Designing an antibody Fv against the RRM domain of tobacco eIF3B

The site poses a problem of mixed chemistry: leucine, valine and tyrosine side chains lie among lysines, an arginine and acidic groups, so a binder must cover nonpolar surface while accommodating charge. The target is the RRM domain of eukaryotic translation initiation factor 3 subunit B from Nicotiana tabacum. All structures and binding outcomes here are predictions, with no experimental measurement behind them.

Target sequence: NILVVDNLPVVPKEKFEKLEGVVRKIYSQLGVIKEDGLWMPVDPETHKTLGYCFIEYNTPQEAELSKEKTHGYKLDRSHIFAVNMFDD

Starting Fv: VH: EVQLVESGGGLVQPGGSLRLSCAASGFTFSSYLMSWVRQAPGKGPEWVANIYSDGSITHYVDSVKGRFTISRDNAKNSLYLQMNSLRAEDTAVYYCARAGELQRPLDYWGQGTLVTVSS VL: DIQMTQSPSSLSASVGDRVTVTCRASEFIYETLNWYQQKPGKAPKVLIYAADKLQSGVPSRFSGSGSGTDFTLTISSLQPEDFATYYCQQVLLFPSTFGQGTKLEIK

Backbone model:
């Protein structure tokens, strides 16, 4: 029930909250994200995001639906979401 | 070739109910996200509600939540809007519109059906 | 909700003029912005999607630009059939929202 959302913008520390907030809003419209269920890794040296994030939903059904509805979504000309299930 | 035909509009008193229908043809209805968009006289369009291709998710503008219900019957190529507790501000032409799930431009619209809410 | 503000509300122009219409979003919407044309008594018709992509069948005199919060629709040489009202629409988040419109009138 974890998604990997790839091809996100790579942003510096100053823009992290804005990007995370937008991604959270988009994916919250498709299911209930677990407490602390969205995390967006950053490069420890540059503090820039790495262009992907993980989203854990309460149920696998929500995760699969979100993959189906958002894979290929074009945010802008440079960023087309690539969404896959993260299997544990 | 793509056609969307709305019906069910009319004059209704405040507090009343009305059910709108939209008959779709010329495309694979079950593959598309569908929306209702309304336009009050002299105003711009207002998106009202949408429903995903398989009926799995719906969204509503806040002003109609709890009063309007969007639904679809893919076997009948039909989209519906059940409108309850109607108010004067719901007076508008209501359009049925087709959108792709990913890019969501409303690429085909019906001609609309007029709903008038007046005492 | 994301508010969309268009300017101007109306303008008058002559055939052959270059016309620009602007749309501002209250939040950053990247390029998730569509433009529609509506003539009296008709449903709106999409012109531009994804901020700058021309819909099939739309004349090349129409173009869109912008990203983030500020967007522009341009008609490079106004034709008599372009007399209409123009609307922008954000599609980043539901509820999807339209601008209030720009009415283009012929002088």
């Amino acid at each position: 029930n974890i998604l990997v959302v790839d091809n996100l913008p790579v942003v510096p520390k100053e823009k992290f909250e804005k990007l995370e907030g937008v991604v959270r809003k988009i994916y919250s419209q498709l299911g209930v994200i677990k407490e602390d269920g969205l995390w967006m890794p950053v490069d420890p040296e540059t503090h820039k995001t790495l262009g992907y994030c993980f989203i854990e939903y309460n149920t696998p059904q929500e995760a699969e639906l979100s993959k189906e509805k958002t894979h290929g979504y074009k945010l802008d000309r440079s960023h087309i979401f690539a969404v896959n299930m993260f299997d544990d | 070739e793509v056609q969307l035909v709305e019906s069910g509009g009319g004059l209704v008193q405040p507090g009343g109910s009305l059910r709108l229908s939209c008959a779709a043809s010329g495309f694979t209805f079950s593959s598309y996200l569908m929306s209702w968009v309304r336009q009050a006289p002299g105003k711009g369009p207002e998106w009202v509600a949408n429903i995903y291709s398989d009926g799995s998710i719906t969204h509503y503008v806040d002003s109609v939540k709890g009063r309007f219900t969007i639904s679809r019957d893919n076997a009948k190529n039909s989209l519906y809007l059940q409108m309850n507790s109607l108010r004067a501000e719901d007076t508008a032409v209501y359009y049925c519109a087709r959108a792709g799930e990913l890019q969501r431009p409303l690429d085909y619209w019906g001609q609309g059906t007029l709903v008038t809410v007046s005492s | 909700d994301i508010q969309m503000t268009q300017s101007p509300s109306s303008l008058s122009a002559s055939v052959g003029d270059r016309v620009t219409v602007t749309c501002r979003a209250s939040e950053f919407i990247y390029e998730t912005l569509n433009w529609y044309q509506q003539k009296p008594g008709k449903a709106p018709k999409v012109l531009i999607y994804a901020a700058d992509k021309l819909q099939s069948g739309v004349p090349s005199r129409f173009s869109g630009s912008g990203s983030g919060t500020d967007f522009t629709l341009t008609i490079s040489s106004l034709q008599p059939e372009d007399f209409a009202t123009y609307y922008c629409q954000q599609v980043l988040l539901f509820p999807s929202t339209f601008g209030q419109g720009t009415k283009l009138e012929i002088k």

HC and LC denote the binder's heavy and light chains, and numbering is sequential along each chain. Each trial makes one mutation in the template, the best design so far, which is initially the starting Fv.

Trial 1. Per the model, HC I57→V moves binding neither up nor down. In CDR-H2, isoleucine rests against the helical target residues L30 and L65, whereas the shorter valine only grazes target Q29 and L65. That nonpolar contact seems to contribute little, and the template keeps I57.

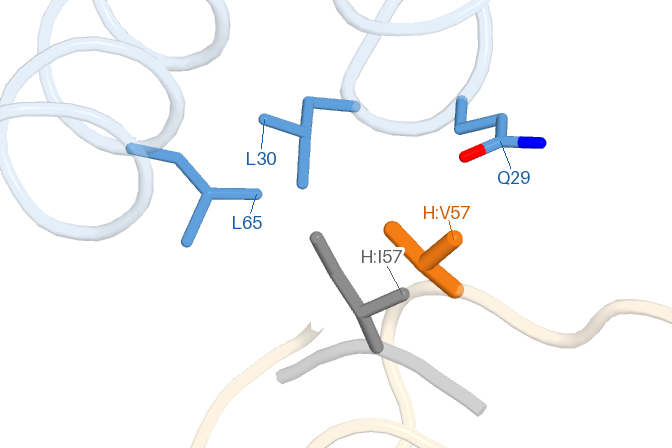
HC I57→V beside target Q29, L30 and L65, with the old side chain gray, the new one orange and the target blue. In every panel, a dashed line is a polar contact in that particular model; the text follows the consensus of the predictions, so the two can differ.

Trial 2. With LC Y30→H in place, the binder is predicted to underperform the template by a wide margin. This CDR-L1 tyrosine bridges target V22, in a helix, and L75, in a loop. Histidine yields no reliable model of the complex, perhaps because its smaller, more polar ring covers this patch poorly. Y30 stays.

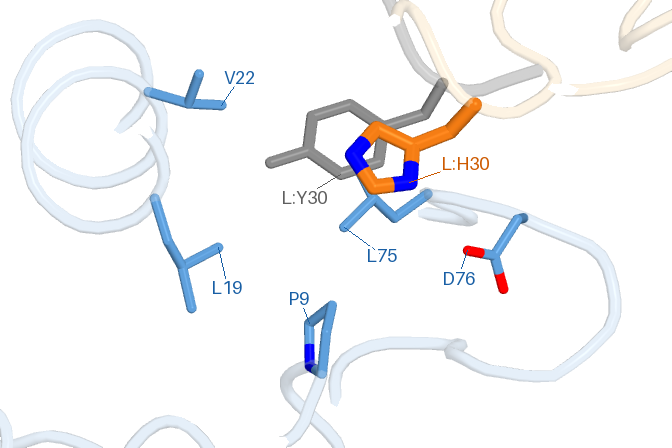
LC Y30→H near target L19, V22 and L75.

Trial 3. With LC Y30→L, the modelled association deteriorates sharply. Again no dependable binding geometry emerges. Leucine is chemically compatible with target V22 and L75, so hydrophobicity alone appears unable to replace tyrosine's shape and reach. The mutation is dropped.

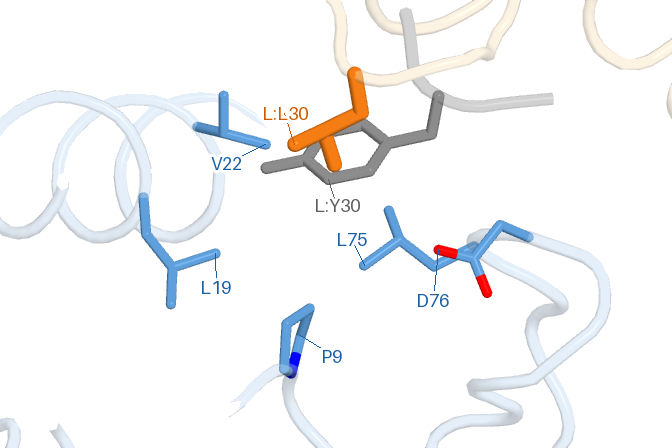
LC Y30→L near target L19, V22 and L75.

Trial 4. Introducing LC L93→N lowers predicted affinity. The CDR-L3 leucine lies against helical target residues K25 and I26, while asparagine merely brushes K25. Neighbouring LC F94 also loses its backbone hydrogen bond to target Q29. New contacts, HC L102 with target L30 and LC A50 with target K74, do not compensate. A polar amide probably suits this stretch of helix poorly, and L93 remains.

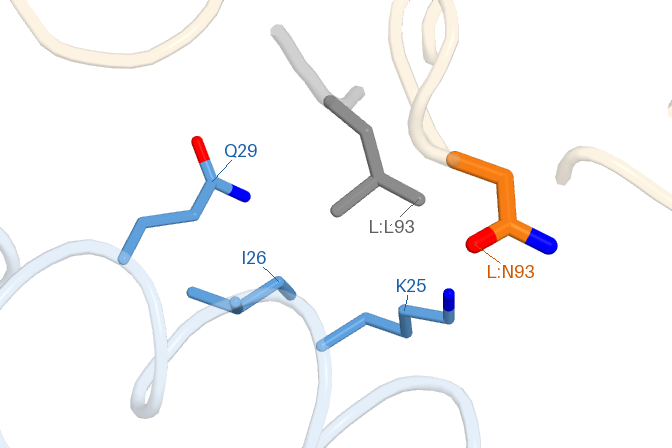
LC L93→N beside target K25, I26 and Q29.

Trial 5. For LC D52→Y, computed binding gets better. The CDR-L2 aspartate forms a salt bridge with target loop residue R77. Tyrosine instead lies against R77 and hydrogen-bonds to target K74. An aromatic ring against arginine may be worth more than an exposed ion pair, which competes with water. This design becomes the template.

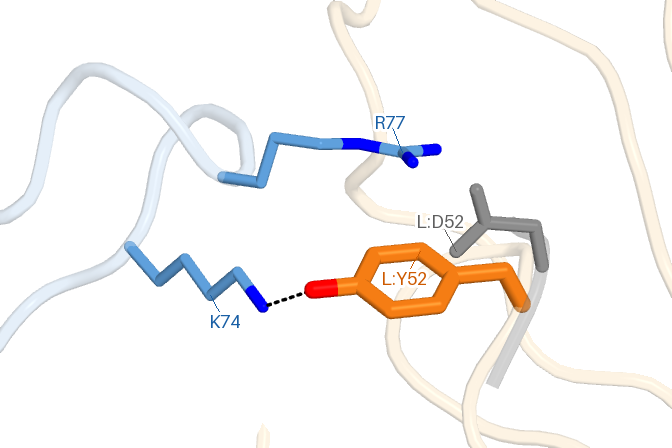
LC D52→Y with target K74 and R77.

Trial 6. Per the model, LC V91→N moves binding downward. In this template the CDR-L3 valine has only marginal contact with target Y73, and so does asparagine. The contacts therefore do not explain the loss. V91 is retained.

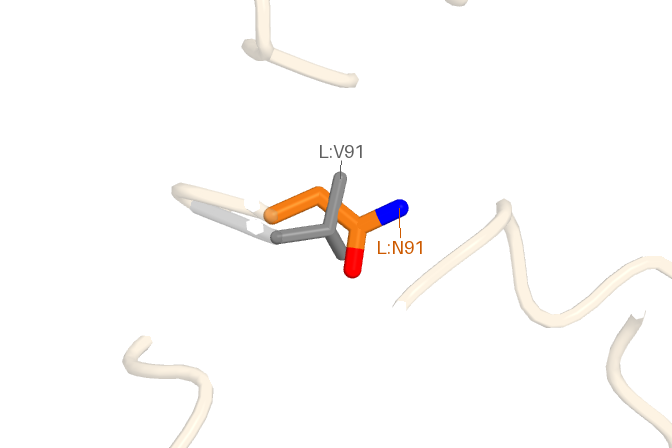
LC V91→N, with no target residue close enough to be drawn.

Trial 7. With LC Y30→S in place, the modelled binder falls far short of the template. Serine still touches target L75 and gains hydrogen bonds to its backbone and to target D76, but it no longer reaches V22. The polar gains apparently cannot replace a ring spanning helix and loop, so the template is unchanged.

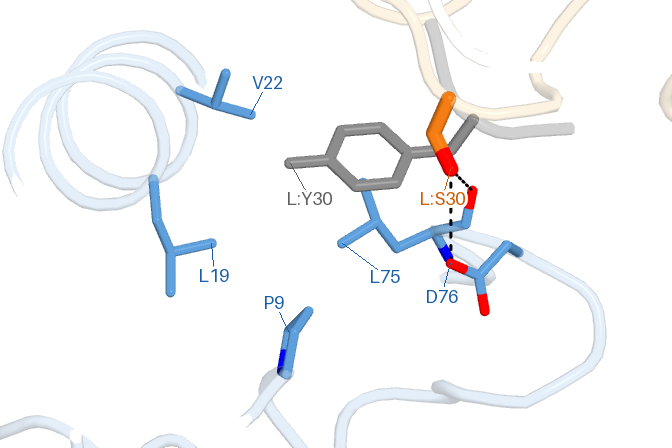
LC Y30→S near target V22, L75 and D76.

Trial 8. With HC Y52→F, the predicted association improves. Both rings sit against target L30 and K69 from CDR-H2, so the contacts offer no direct explanation. Possibly the hydroxyl is costly to desolvate beside a leucine and the aliphatic stem of a lysine. HC F52 joins LC Y52 in the template.

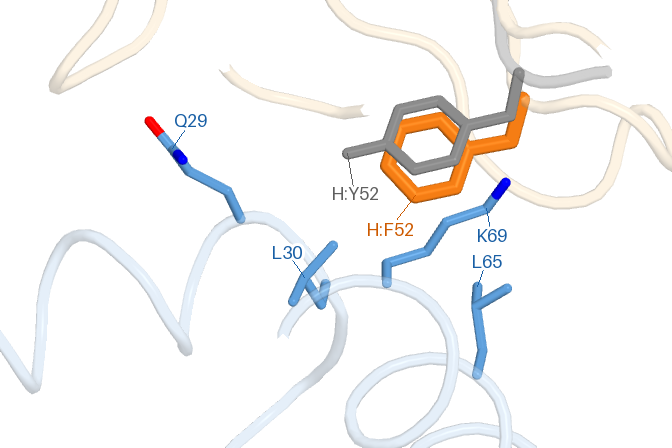
HC Y52→F near target L30, L65 and K69.

Trial 9. Introducing LC T32→Q reduces computed affinity. The CDR-L1 threonine lies against target L75, whereas glutamine hydrogen-bonds to the backbone of target K74 and L75. LC E31 gains contact with target R77, but LC L92 loses its backbone hydrogen bond to target Y73. The longer side chain may disturb the fit along this loop, and T32 stays.

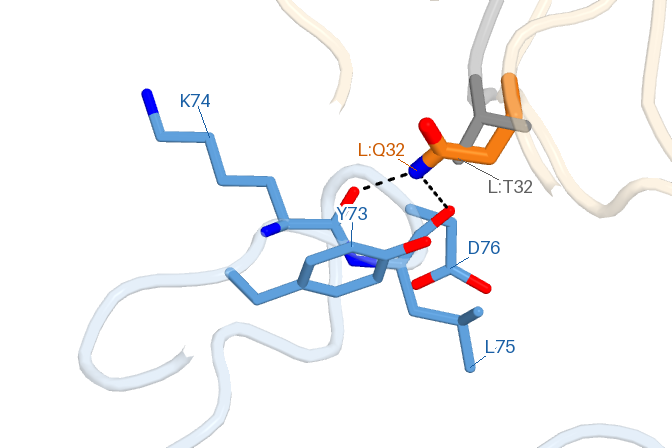
LC T32→Q beside target Y73, K74 and L75.

Trial 10. For HC I57→K, predicted binding stays about where it was. Lysine preserves the contacts with target L30 and L65, presumably through its methylene groups, although HC H59 no longer rests against target Q29. Together with valine, this suggests a tolerant position. The template keeps isoleucine.

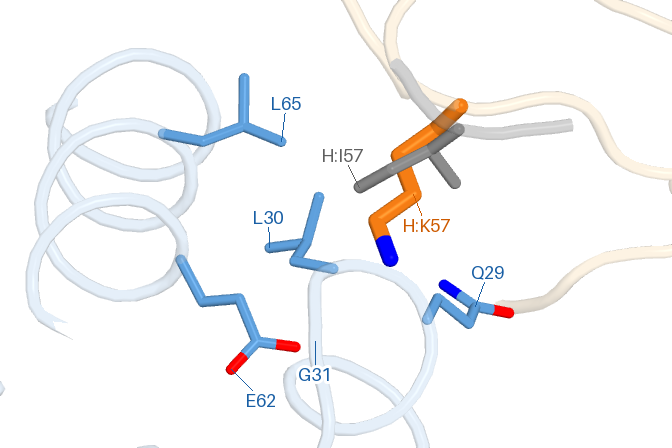
HC I57→K near target L30, E62 and L65.

Trial 11. Per the model, LC Y30→F shifts binding downward. Phenylalanine retains the contact with target L75 but loses V22. The penalty is smaller than with histidine, leucine or serine, which suggests that the six-membered ring does much of the work and the hydroxyl adds reach or positioning. Tyrosine is kept.

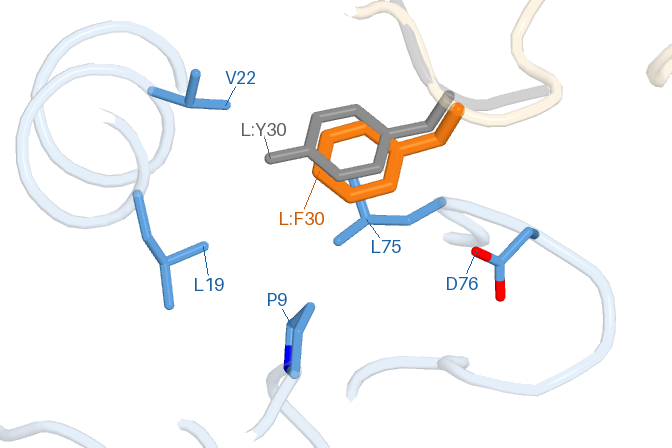
LC Y30→F near target L19, V22 and L75.

Trial 12. With HC F52→V in place, the binder is expected to underperform the template. Valine gives up the ring's contact with target K69 and only skims target Q29 and L30. Elsewhere, the HC S31 backbone hydrogen-bonds to K69, and HC I57 and L102 meet Q29. However, HC I57 loses target L65, LC Y30 loses target V22, and LC L93 loses target I26. The ring may help seat the whole Fv, and F52 remains.

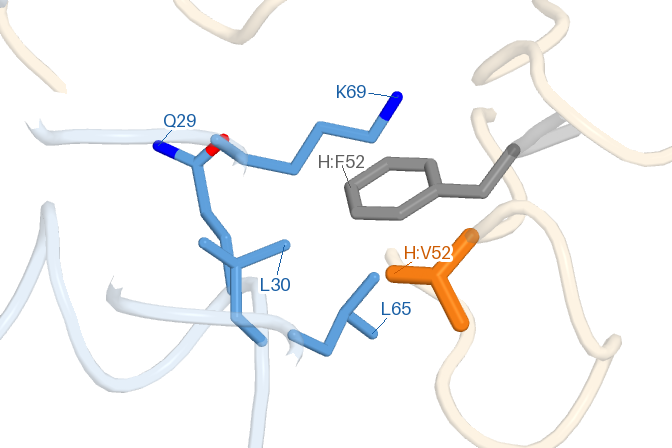
HC F52→V near target Q29, L30 and K69.

Trial 13. With LC Y30→S, now in the template carrying HC F52, the predicted association again deteriorates greatly. Serine touches target L75 and hydrogen-bonds to its backbone, but contact with target V22 is gone, and LC T32 also leaves L75. The need for a large ring appears to persist, and the mutation is discarded.

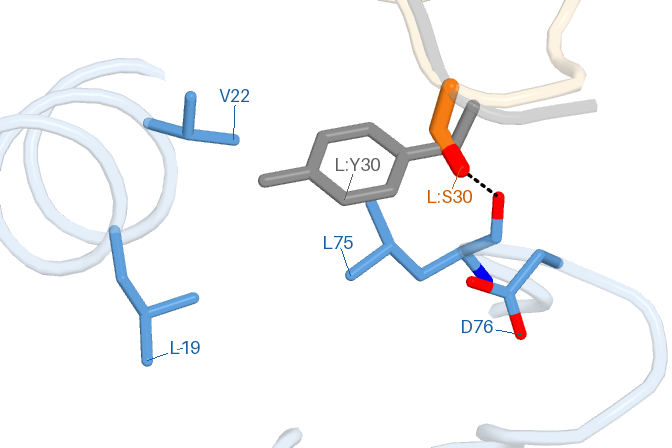
LC Y30→S near target V22, L75 and D76.

Trial 14. Introducing LC L92→F lowers modelled affinity. Like the CDR-L3 leucine, phenylalanine contacts target V22 and keeps the backbone hydrogen bond to target Y73. It also reaches target I26, while HC L102 loses target L30. The extra bulk may shift the fit unfavourably, though the contacts do not settle this. L92 is retained.

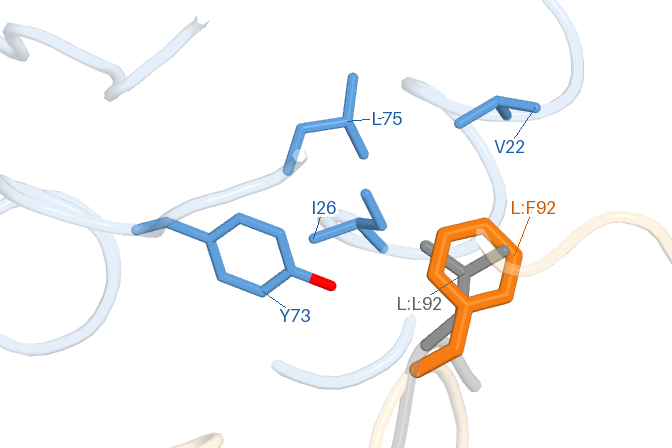
LC L92→F among target V22, I26, Y73 and L75.

Trial 15. For LC F28→D, computed binding is essentially unchanged. Both side chains lie against helical target K18 from CDR-L1, and aspartate forms no salt bridge with it. Tolerance of such different chemistries suggests that this contact matters little. The template keeps F28.

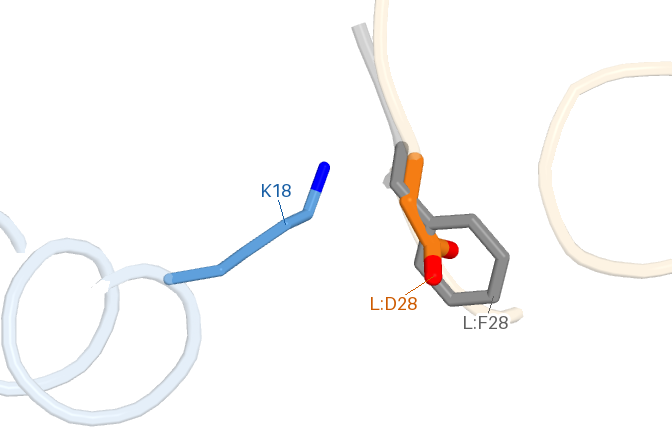
LC F28→D beside target K18.

Trial 16. Per the model, HC P105→A moves binding upward. Neither residue makes lasting contact with the target from this CDR-H3 position, so the effect is probably indirect, perhaps through release of proline's backbone constraint. HC D54 gains a salt bridge with target K69, though it also approaches the like-charged target E68, and HC S56 meets target L65. Meanwhile, HC F52 and L102 lose target L30, and HC Q103 loses target Y73. The mutation is carried forward.

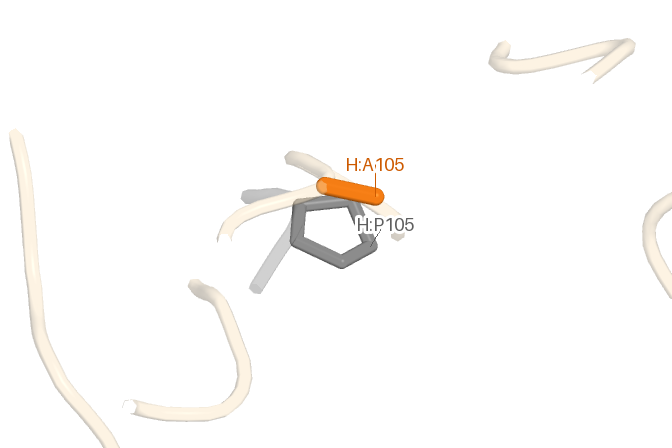
HC P105→A, with no target residue close enough to be drawn.

The best design overall combines LC D52→Y, HC Y52→F and HC P105→A. It is predicted to bind far better than the starting Fv, and its interface is modelled with confidence.

Final Fv: VH: EVQLVESGGGLVQPGGSLRLSCAASGFTFSSYLMSWVRQAPGKGPEWVANIFSDGSITHYVDSVKGRFTISRDNAKNSLYLQMNSLRAEDTAVYYCARAGELQRALDYWGQGTLVTVSS VL: DIQMTQSPSSLSASVGDRVTVTCRASEFIYETLNWYQQKPGKAPKVLIYAAYKLQSGVPSRFSGSGSGTDFTLTISSLQPEDFATYYCQQVLLFPSTFGQGTKLEIK

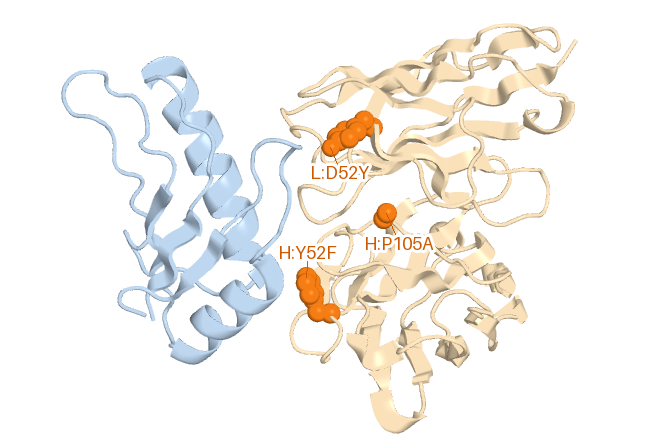
The final complex, with the target pale blue, the binder pale orange and the side chains that differ from the start as orange spheres.

Against this target, the predictions favour above all a tyrosine at LC 30, spanning target V22 and L75. They favour leucines at LC 92 and 93 along the helix bearing target V22, K25 and I26, with compact T32 and V91 on the LC beside the target loop. Aromatic rings suit the basic residues: LC Y52 against target R77 and HC F52 against target K69. Alanine is preferred to proline at HC 105, while HC 57 and LC 28 tolerate the alternatives tried. The final model also pairs HC D54 and E101 with target K69, LC E31 with target R77 and LC E27 with target K25, although no trial mutates these acids.

The predictions disfavour shrinking LC Y30 or HC F52, enlarging LC L92, and placing polar amides at LC 32, 91 or 93. At LC 30 and 32, new hydrogen bonds do not make up for the nonpolar contact they replace.